# Side-chain choices for a minibinder against an NlpC/P60 protein

An arginine on a target loop meets two aspartates and a tyrosine of the starting design, a 74-residue minibinder. The target is an NlpC/P60 domain-containing protein from Methylosinus, possibly just one domain of it.

Target sequence: MTHWSTDYIGLPWRAGGRTRDGVDCYGLARLVYAERLGIDLPGYDESYATAEEWVELAALIDGGLAAGPWREIALDEAREYDGLLFRRGGLATHIGLFVAPGLVLHASAGRASAIQRLERVPLALAKILRHSSRP

Starting binder: DEEDEEFIRLLLKALDLLEEKDSSKKEEISLAIMKFSGGEYILFVYDKDGYLRIYPFKSKEEAEKKAKEIAKEQ

Here is the predicted structure of the unmutated complex.
């Protein structure tokens, strides 16, 4: 198997998880970035360690856009590993990773990680994010 | 690279096929086995919510065996 995403399909879901024993949506991105890119993405602040992970994700991403390391990428310039940020209404509620045009790798609550068509995700795509260490 | 591009094309073909199967059936999952140019056989497992799981095998027989195991879980 030559494509990197196949190593990250079927991982069990765990709130706050970031290892192969369990991931949540952002934890999957943390795992992939660490193993494939050598990038140690910041974890949630302990003050955000609550049952509502989307509040924690929104705060983390807003900080990352304001102070780094995230920059926004146009859809037609997206490429593998870019973060796909989804929202319900005005709030960022979910993140996945770009695999190819129209395809996302992500972990949803209560489900193992998988690939899905971007159009099948029941949330609006809000932003595409690239880590500043990547050209 | 060329292998990555070929894999993505195969994945998209699998999704097209499995989405059509899913729309016509009451089953919880749909399955497809496809040959990858590197000699592997790829089992694609597609559920009703549009989630795709992927299992590579060195032979079609191994892929078919896994497919039967997964189908029994339904």
């Amino acid at each position: 198997m030559t494509h990197w995403s196949t190593d990250y399909i079927g991982l069990p879901w765990r709130a706050g998880g970031r290892t192969r024993d369990g991931v949540d949506c952002y934890g999957l991105a943390r795992l992939v970035y660490a193993e494939r890119l050598g990038i140690d993405l910041p974890g949630y602040d302990e003050s955000y360690a609550t049952a509502e992970e989307w509040v924690e994700l929104a705060a983390l991403i807003d900080g990352g856009l304001a102070a780094g390391p995230w920059r926004e990428i146009a859809l037609d310039e997206a490429r593998e590993y870019d973060g796909l940020l989804f929202r319900r209404g005005g709030l960022a509620t979910h993140i996945g990773l770009f695999v190819a045009p129209g395809l996302v790798l992500h972990a949803s609550a209560g489900r193992a990680s998988a690939i899905q068509r971007l159009e099948r995700v029941p949330l609006a795509l809000a932003k595409i994010l690239r880590h500043s260490s990547r050209p | 690279d060329e292998e990555d591009e070929e894999f993505i094309r195969l994945l998209l073909k699998a999704l097209d096929l499995l989405e059509e199967k899913d729309s016509s059936k009451k089953e919880e999952i749909s399955l497809a086995i496809m040959k990858f140019s590197g000699g592997e056989y790829i089992l694609f497992v597609y559920d009703k919510d549009g989630y795709l799981r992927i299992y590579p095998f060195k032979s079609k027989e191994e892929a078919e065996k896994k497919a039967k195991e997964i189908a029994k879980e339904q």

All structures and binding changes here come from computation, with no laboratory measurement. Each candidate is built on, and compared with, the best design so far, called the baseline.

## Leu11 to Lys

What happens when binder Leu11 becomes Lys? The candidate ranks far worse. Leu11, in the first helix, rests against target Leu103, and with lysine no reliable complex emerges. Burying a charge against that hydrophobic residue is probably costly.

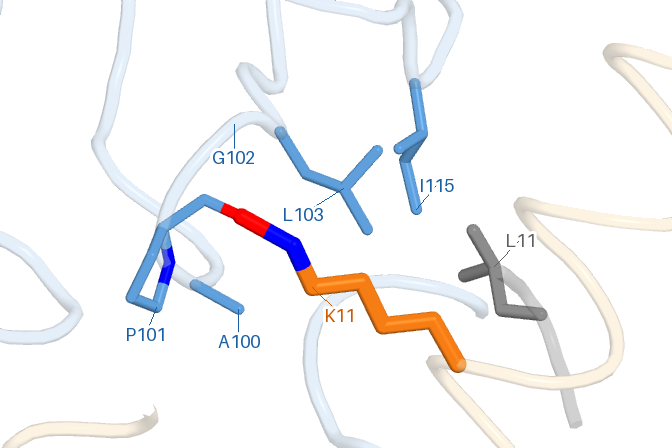
Leu11 to Lys, with the old side chain gray, the new one orange, and target residues including Leu103 and Ile115 blue. Here and below, any dashes link polar atoms that lie close in one sampled model; the text goes by what most predictions agree on, which may be fewer bonds.

## Leu52 to Tyr

How does binder Leu52 to Tyr fare? Predicted binding is greatly reduced. Leu52, in the third strand, makes a backbone-to-backbone hydrogen bond with target Ile115. The variant cannot be placed confidently, perhaps because the ring crowds this strand pairing.

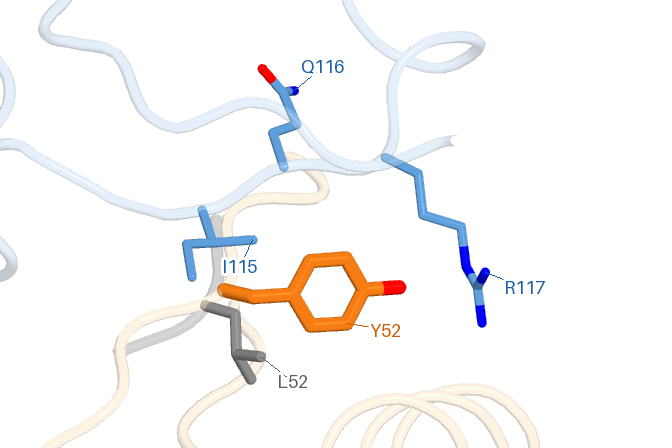
Leu52 to Tyr beside target Ile115, Gln116 and Arg117.

## Lys25 to Thr and Asp49 to Glu

What follows from two binder loop replacements, Lys25 to Thr and Asp49 to Glu? Computed binding goes up, and both enter the baseline. Position 25 has no lasting target contact either way. Glu49 keeps the salt bridge to target Arg111 and the backbone hydrogen bond to target Gln116, but loses its packing against the arginine. These contacts do not explain the gain, and neither replacement can be credited alone.

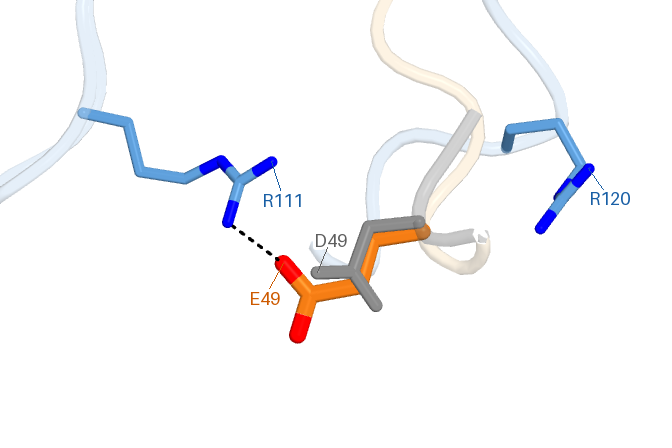
Asp49 to Glu with target Arg111 and Arg120.

## Tyr51 to Leu

What does binder Tyr51 to Leu do? It is predicted to weaken binding sharply. The third-strand tyrosine hydrogen-bonds to target Ser108 and lies against target Arg111, Ala114 and Gln116. Leucine lacks both the hydroxyl and the flat ring, which may be why no dependable binding mode appears.

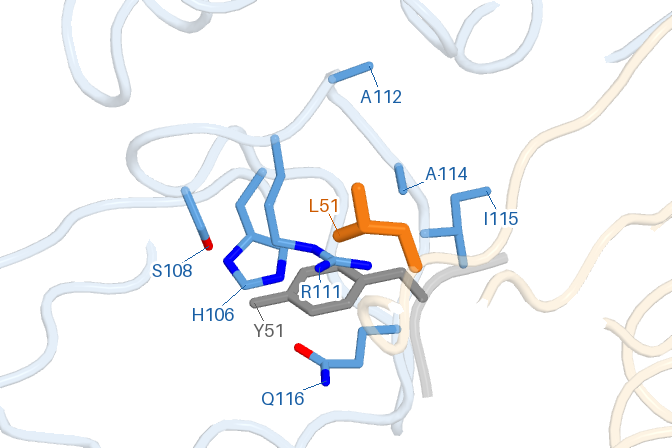
Tyr51 to Leu, overlaid on the earlier design's pose, near target Ser108, Arg111, Ala114 and Gln116.

## Leu11 to Phe and Leu15 to Thr

How does the binder take Leu11 to Phe with Leu15 to Thr? It ranks far worse. These helix leucines touch target Leu103 and Arg117, respectively, and the variant's placement is uncertain. Phenylalanine may be too bulky, or threonine may reduce packing and helix stability.

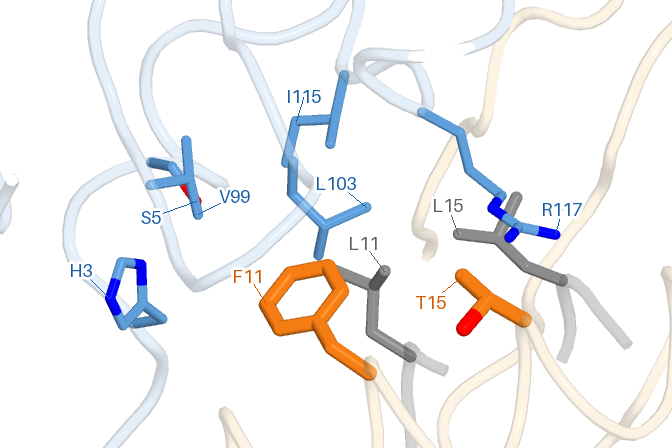
Leu11 to Phe and Leu15 to Thr near target Leu103, Ile115 and Arg117.

## Leu52 to Phe

What comes of binder Leu52 to Phe? The predicted effect is strongly negative. Both the backbone hydrogen bond and the packing with target Ile115 persist, so the contacts leave the drop unexplained. Since tyrosine also fares badly, aromatic bulk seems a likelier problem than the hydroxyl.

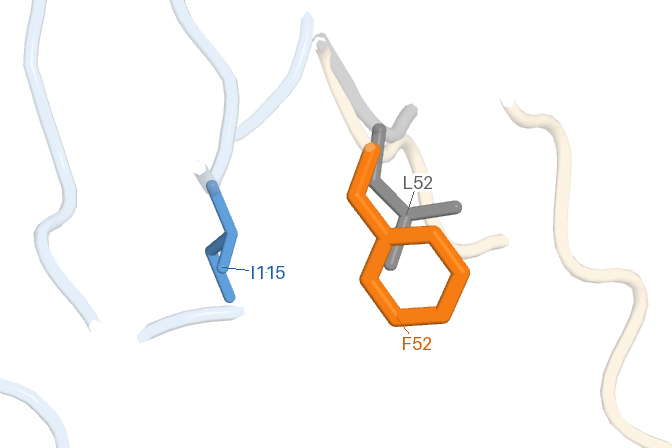
Leu52 to Phe beside target Ile115.

## Asp47 to Asn and Leu52 to Pro

Where do binder Asp47 to Asn and Leu52 to Pro lead? Computed binding falls steeply, with no convincing complex. Asparagine removes the charge behind the second strand's salt bridge to target Arg111. Proline lacks a backbone amide hydrogen and could disrupt pairing with target Ile115. Either might be responsible.

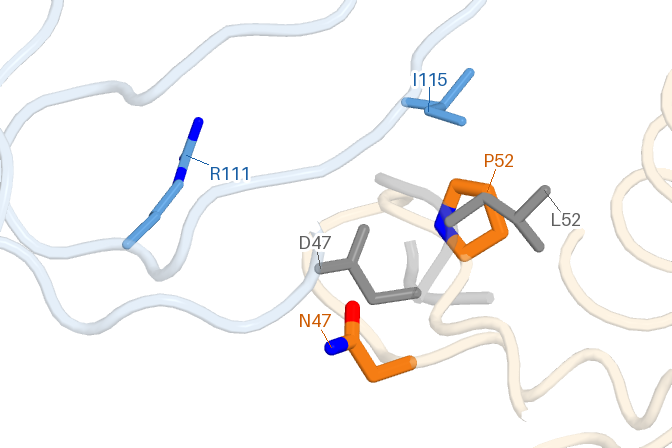
Asp47 to Asn and Leu52 to Pro with target Arg111 and Ile115.

## Glu3 to Gln and Gly50 to Leu

What if binder Glu3 to Gln accompanies Gly50 to Leu? The candidate ranks far worse and has no trustworthy pose. In the baseline, helix residue Glu3 hydrogen-bonds to the backbone of target Met1, while third-strand Gly50 grazes target Ile115, Gln116 and Arg120. There may be no room for leucine, although the Glu3 replacement could also contribute.

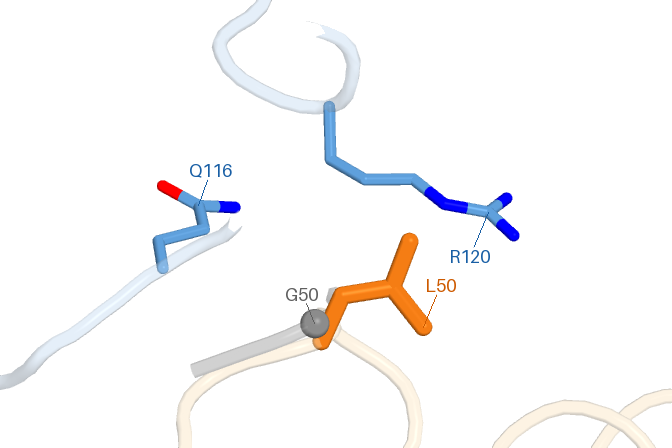
Gly50 to Leu near target Gln116 and Arg120.

## Glu40 to Ile

How does binder Glu40 to Ile compare? Predicted binding is essentially unchanged, so Glu40 stays. This second-strand glutamate only brushes target Thr2, and isoleucine makes similarly faint contact with target Met1 and Thr2. Such a peripheral position plausibly tolerates either chemistry.

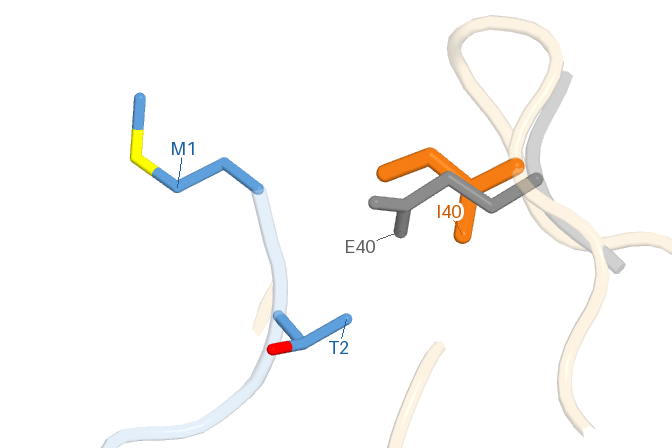
Glu40 to Ile beside target Met1 and Thr2.

## Ile8 to Pro and Glu49 to Gln

What results from binder Ile8 to Pro plus Glu49 to Gln? The pair is predicted to weaken binding greatly. Pro8 still touches target Ala100, but binder positions 8 and 4 both lose their packing against target His3. Gln49 trades the salt bridge with target Arg111 for a hydrogen bond and packing, and adds a backbone hydrogen bond to target Arg120. Helix distortion by proline, the lost charge, or both may outweigh these additions.

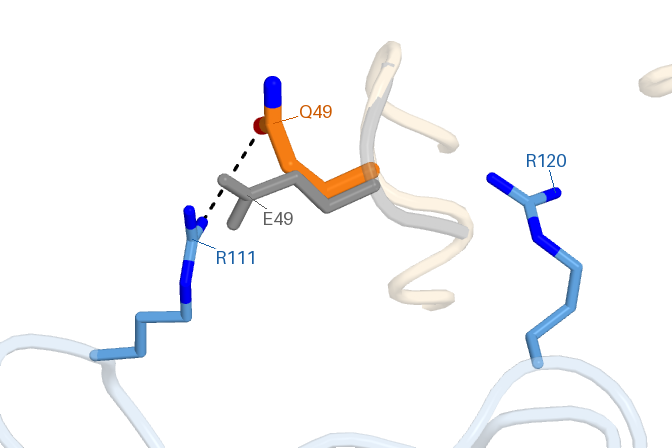
Glu49 to Gln with target Arg111 and Arg120.

## Ile42 to Val and Tyr51 to Leu

How does binder Tyr51 to Leu behave alongside Ile42 to Val? It again ranks far worse, without a settled placement. Ile42, in the second strand, has no consistent target contact in the baseline. Losing the tyrosine causes a large drop by itself, so it probably suffices here.

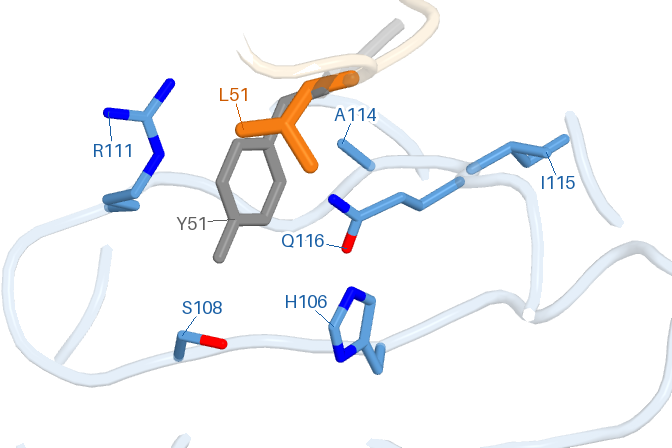
Tyr51 to Leu among target Ser108, Arg111, Ala114 and Gln116.

## Asp16 to Glu

What does lengthening binder Asp16 to Glu do? Computed binding stays about level, and the baseline keeps aspartate. Its salt bridge from the first helix to target Arg117 gives way to a glancing contact, suggesting that this particular bridge contributes little.

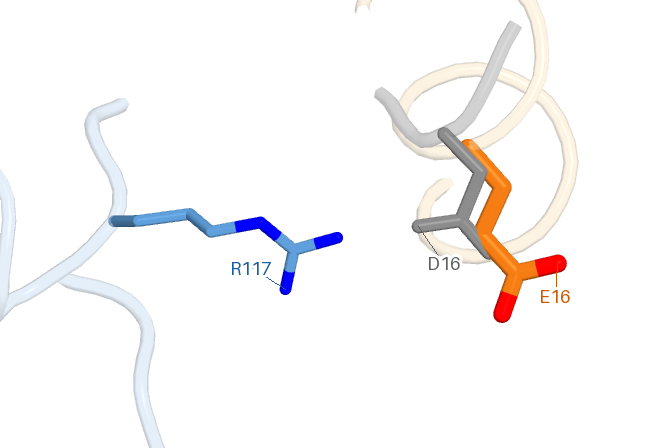
Asp16 to Glu beside target Arg117.

## Glu19 to Lys and Ile54 to Leu

How do binder Glu19 to Lys and Ile54 to Leu fare together? Predicted binding is much reduced, and the complex is poorly defined. Helix residue Glu19 lies against target Arg117 and forms a salt bridge with it, so lysine could bring repulsion. Third-strand Ile54 touches target Ile9, where leucine's different branching might also fit poorly.

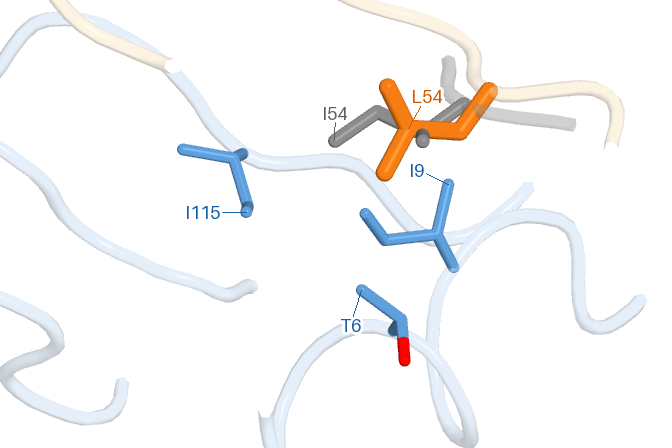
Ile54 to Leu near target Thr6, Ile9 and Ile115.

## Arg53 to Gln

What is the effect of binder Arg53 to Gln? The candidate ranks far better and becomes the baseline. This third-strand position keeps its packing against target Ile9 and gains hydrogen bonds to the backbone of target Gly10 and Ser113. Glutamine's shorter, neutral side chain can both donate and accept hydrogen bonds, which apparently suits it to bridging these two loops.

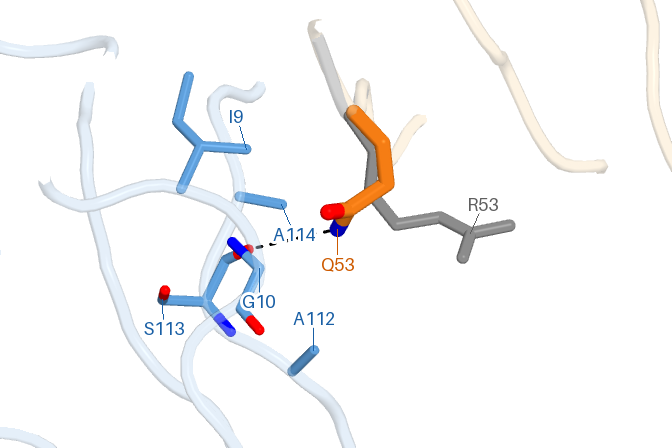
Arg53 to Gln with target Ile9, Gly10 and Ser113.

## Ile8 to Thr and Leu52 to Met

What about binder Ile8 to Thr with Leu52 to Met? Computed binding goes down. Thr8 retains contact with target Ala100 but loses target His3. Met52 keeps the backbone bond to target Ile115 but no longer packs against it. New contacts, binder Leu15 with target Leu103 and binder Pro56 with target Thr2, seemingly fail to compensate. Either replacement could be the cause.

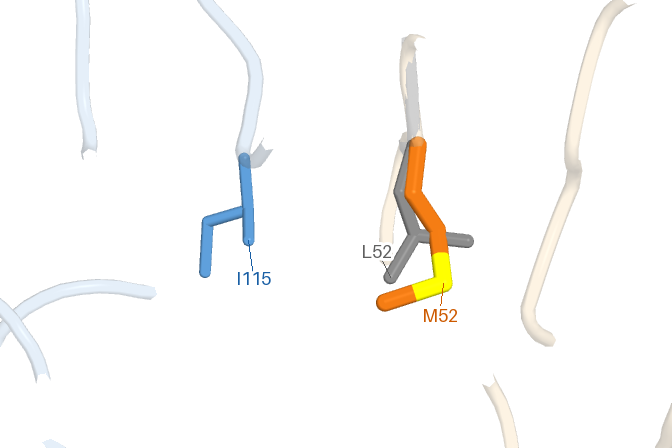
Leu52 to Met beside target Ile115.

## Phe7 to Tyr and Leu12 to Tyr

What happens with Phe7 to Tyr and Leu12 to Tyr in the binder's first helix? Predicted binding is improved, and both join the baseline. Tyr7 keeps contact with target His3 and Thr6, adds target Met1, and hydrogen-bonds to target Ser5. Tyr12 still touches target Leu103 and hydrogen-bonds to the backbone of target Pro101.

Binder Glu3, Phe36 and Glu40 also gain contacts at the target's N-terminus. Adding polar bonds while preserving packing probably helps, but each tyrosine's share is unknown.

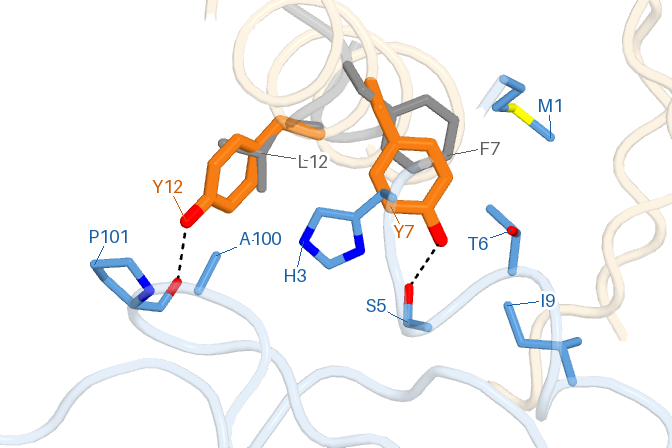
Phe7 to Tyr and Leu12 to Tyr near target Met1, His3, Ser5, Thr6 and Pro101.

## Tyr12 to Met and Leu15 to Tyr

Where does binder Tyr12 to Met with Leu15 to Tyr rank? Far worse than the baseline. Met12 stays against target Leu103 but loses the bond to target Pro101. Tyr15 keeps contact with target Arg117 and spreads onto target Leu103, Ile115 and Gln116, hydrogen-bonding to the backbone of the last two. The richer contacts do not explain the drop; the lost bond or strain from the larger ring might.

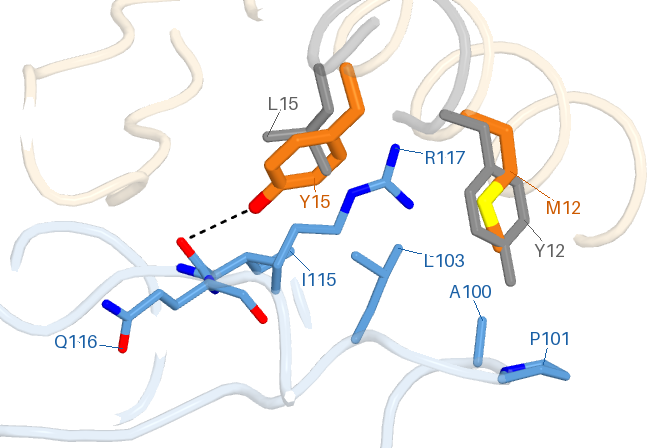
Tyr12 to Met and Leu15 to Tyr near target Pro101, Leu103, Ile115, Gln116 and Arg117.

## What this target wants

The best design carries Phe7 to Tyr, Leu12 to Tyr, Lys25 to Thr, Asp49 to Glu and Arg53 to Gln. It ranks far better than the start, with a confidently predicted interface.

Final binder: DEEDEEYIRLLYKALDLLEEKDSSTKEEISLAIMKFSGGEYILFVYDKEGYLQIYPFKSKEEAEKKAKEIAKEQ

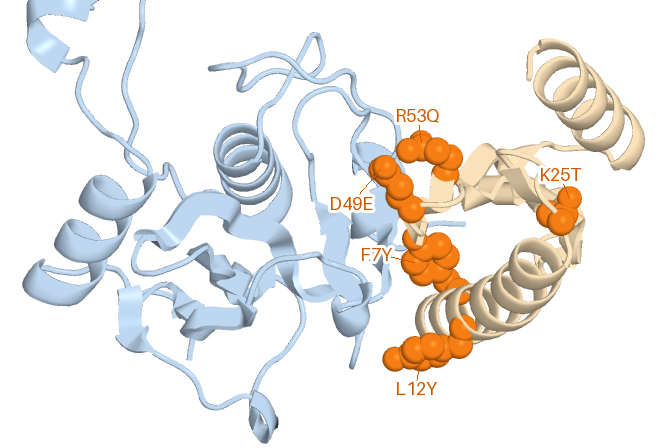
The final complex, with the target pale blue, the binder pale orange and side chains that differ from the start as orange spheres.

The predictions favor a binder strand paired with target Ile115. Along it, they prefer tyrosine at 51 for packing and hydrogen bonding, leucine at 52, and glutamine at 53 to reach the target's loop backbones. On the binder helix, they favor leucine at 11 against target Leu103 and, as a pair, tyrosines at 7 and 12.

Combined replacements give less certain support for keeping binder Ile8, Leu15, Gly50 and Ile54, acids at 47 and 49 facing target Arg111, and an acid at 19 facing target Arg117. Binder positions 16 and 40 each tolerate the one alternative tried.

The predictions argue against lysine at binder position 11, leucine at 51, aromatic rings at 52 and, more tentatively, proline within the contacting helix or strand.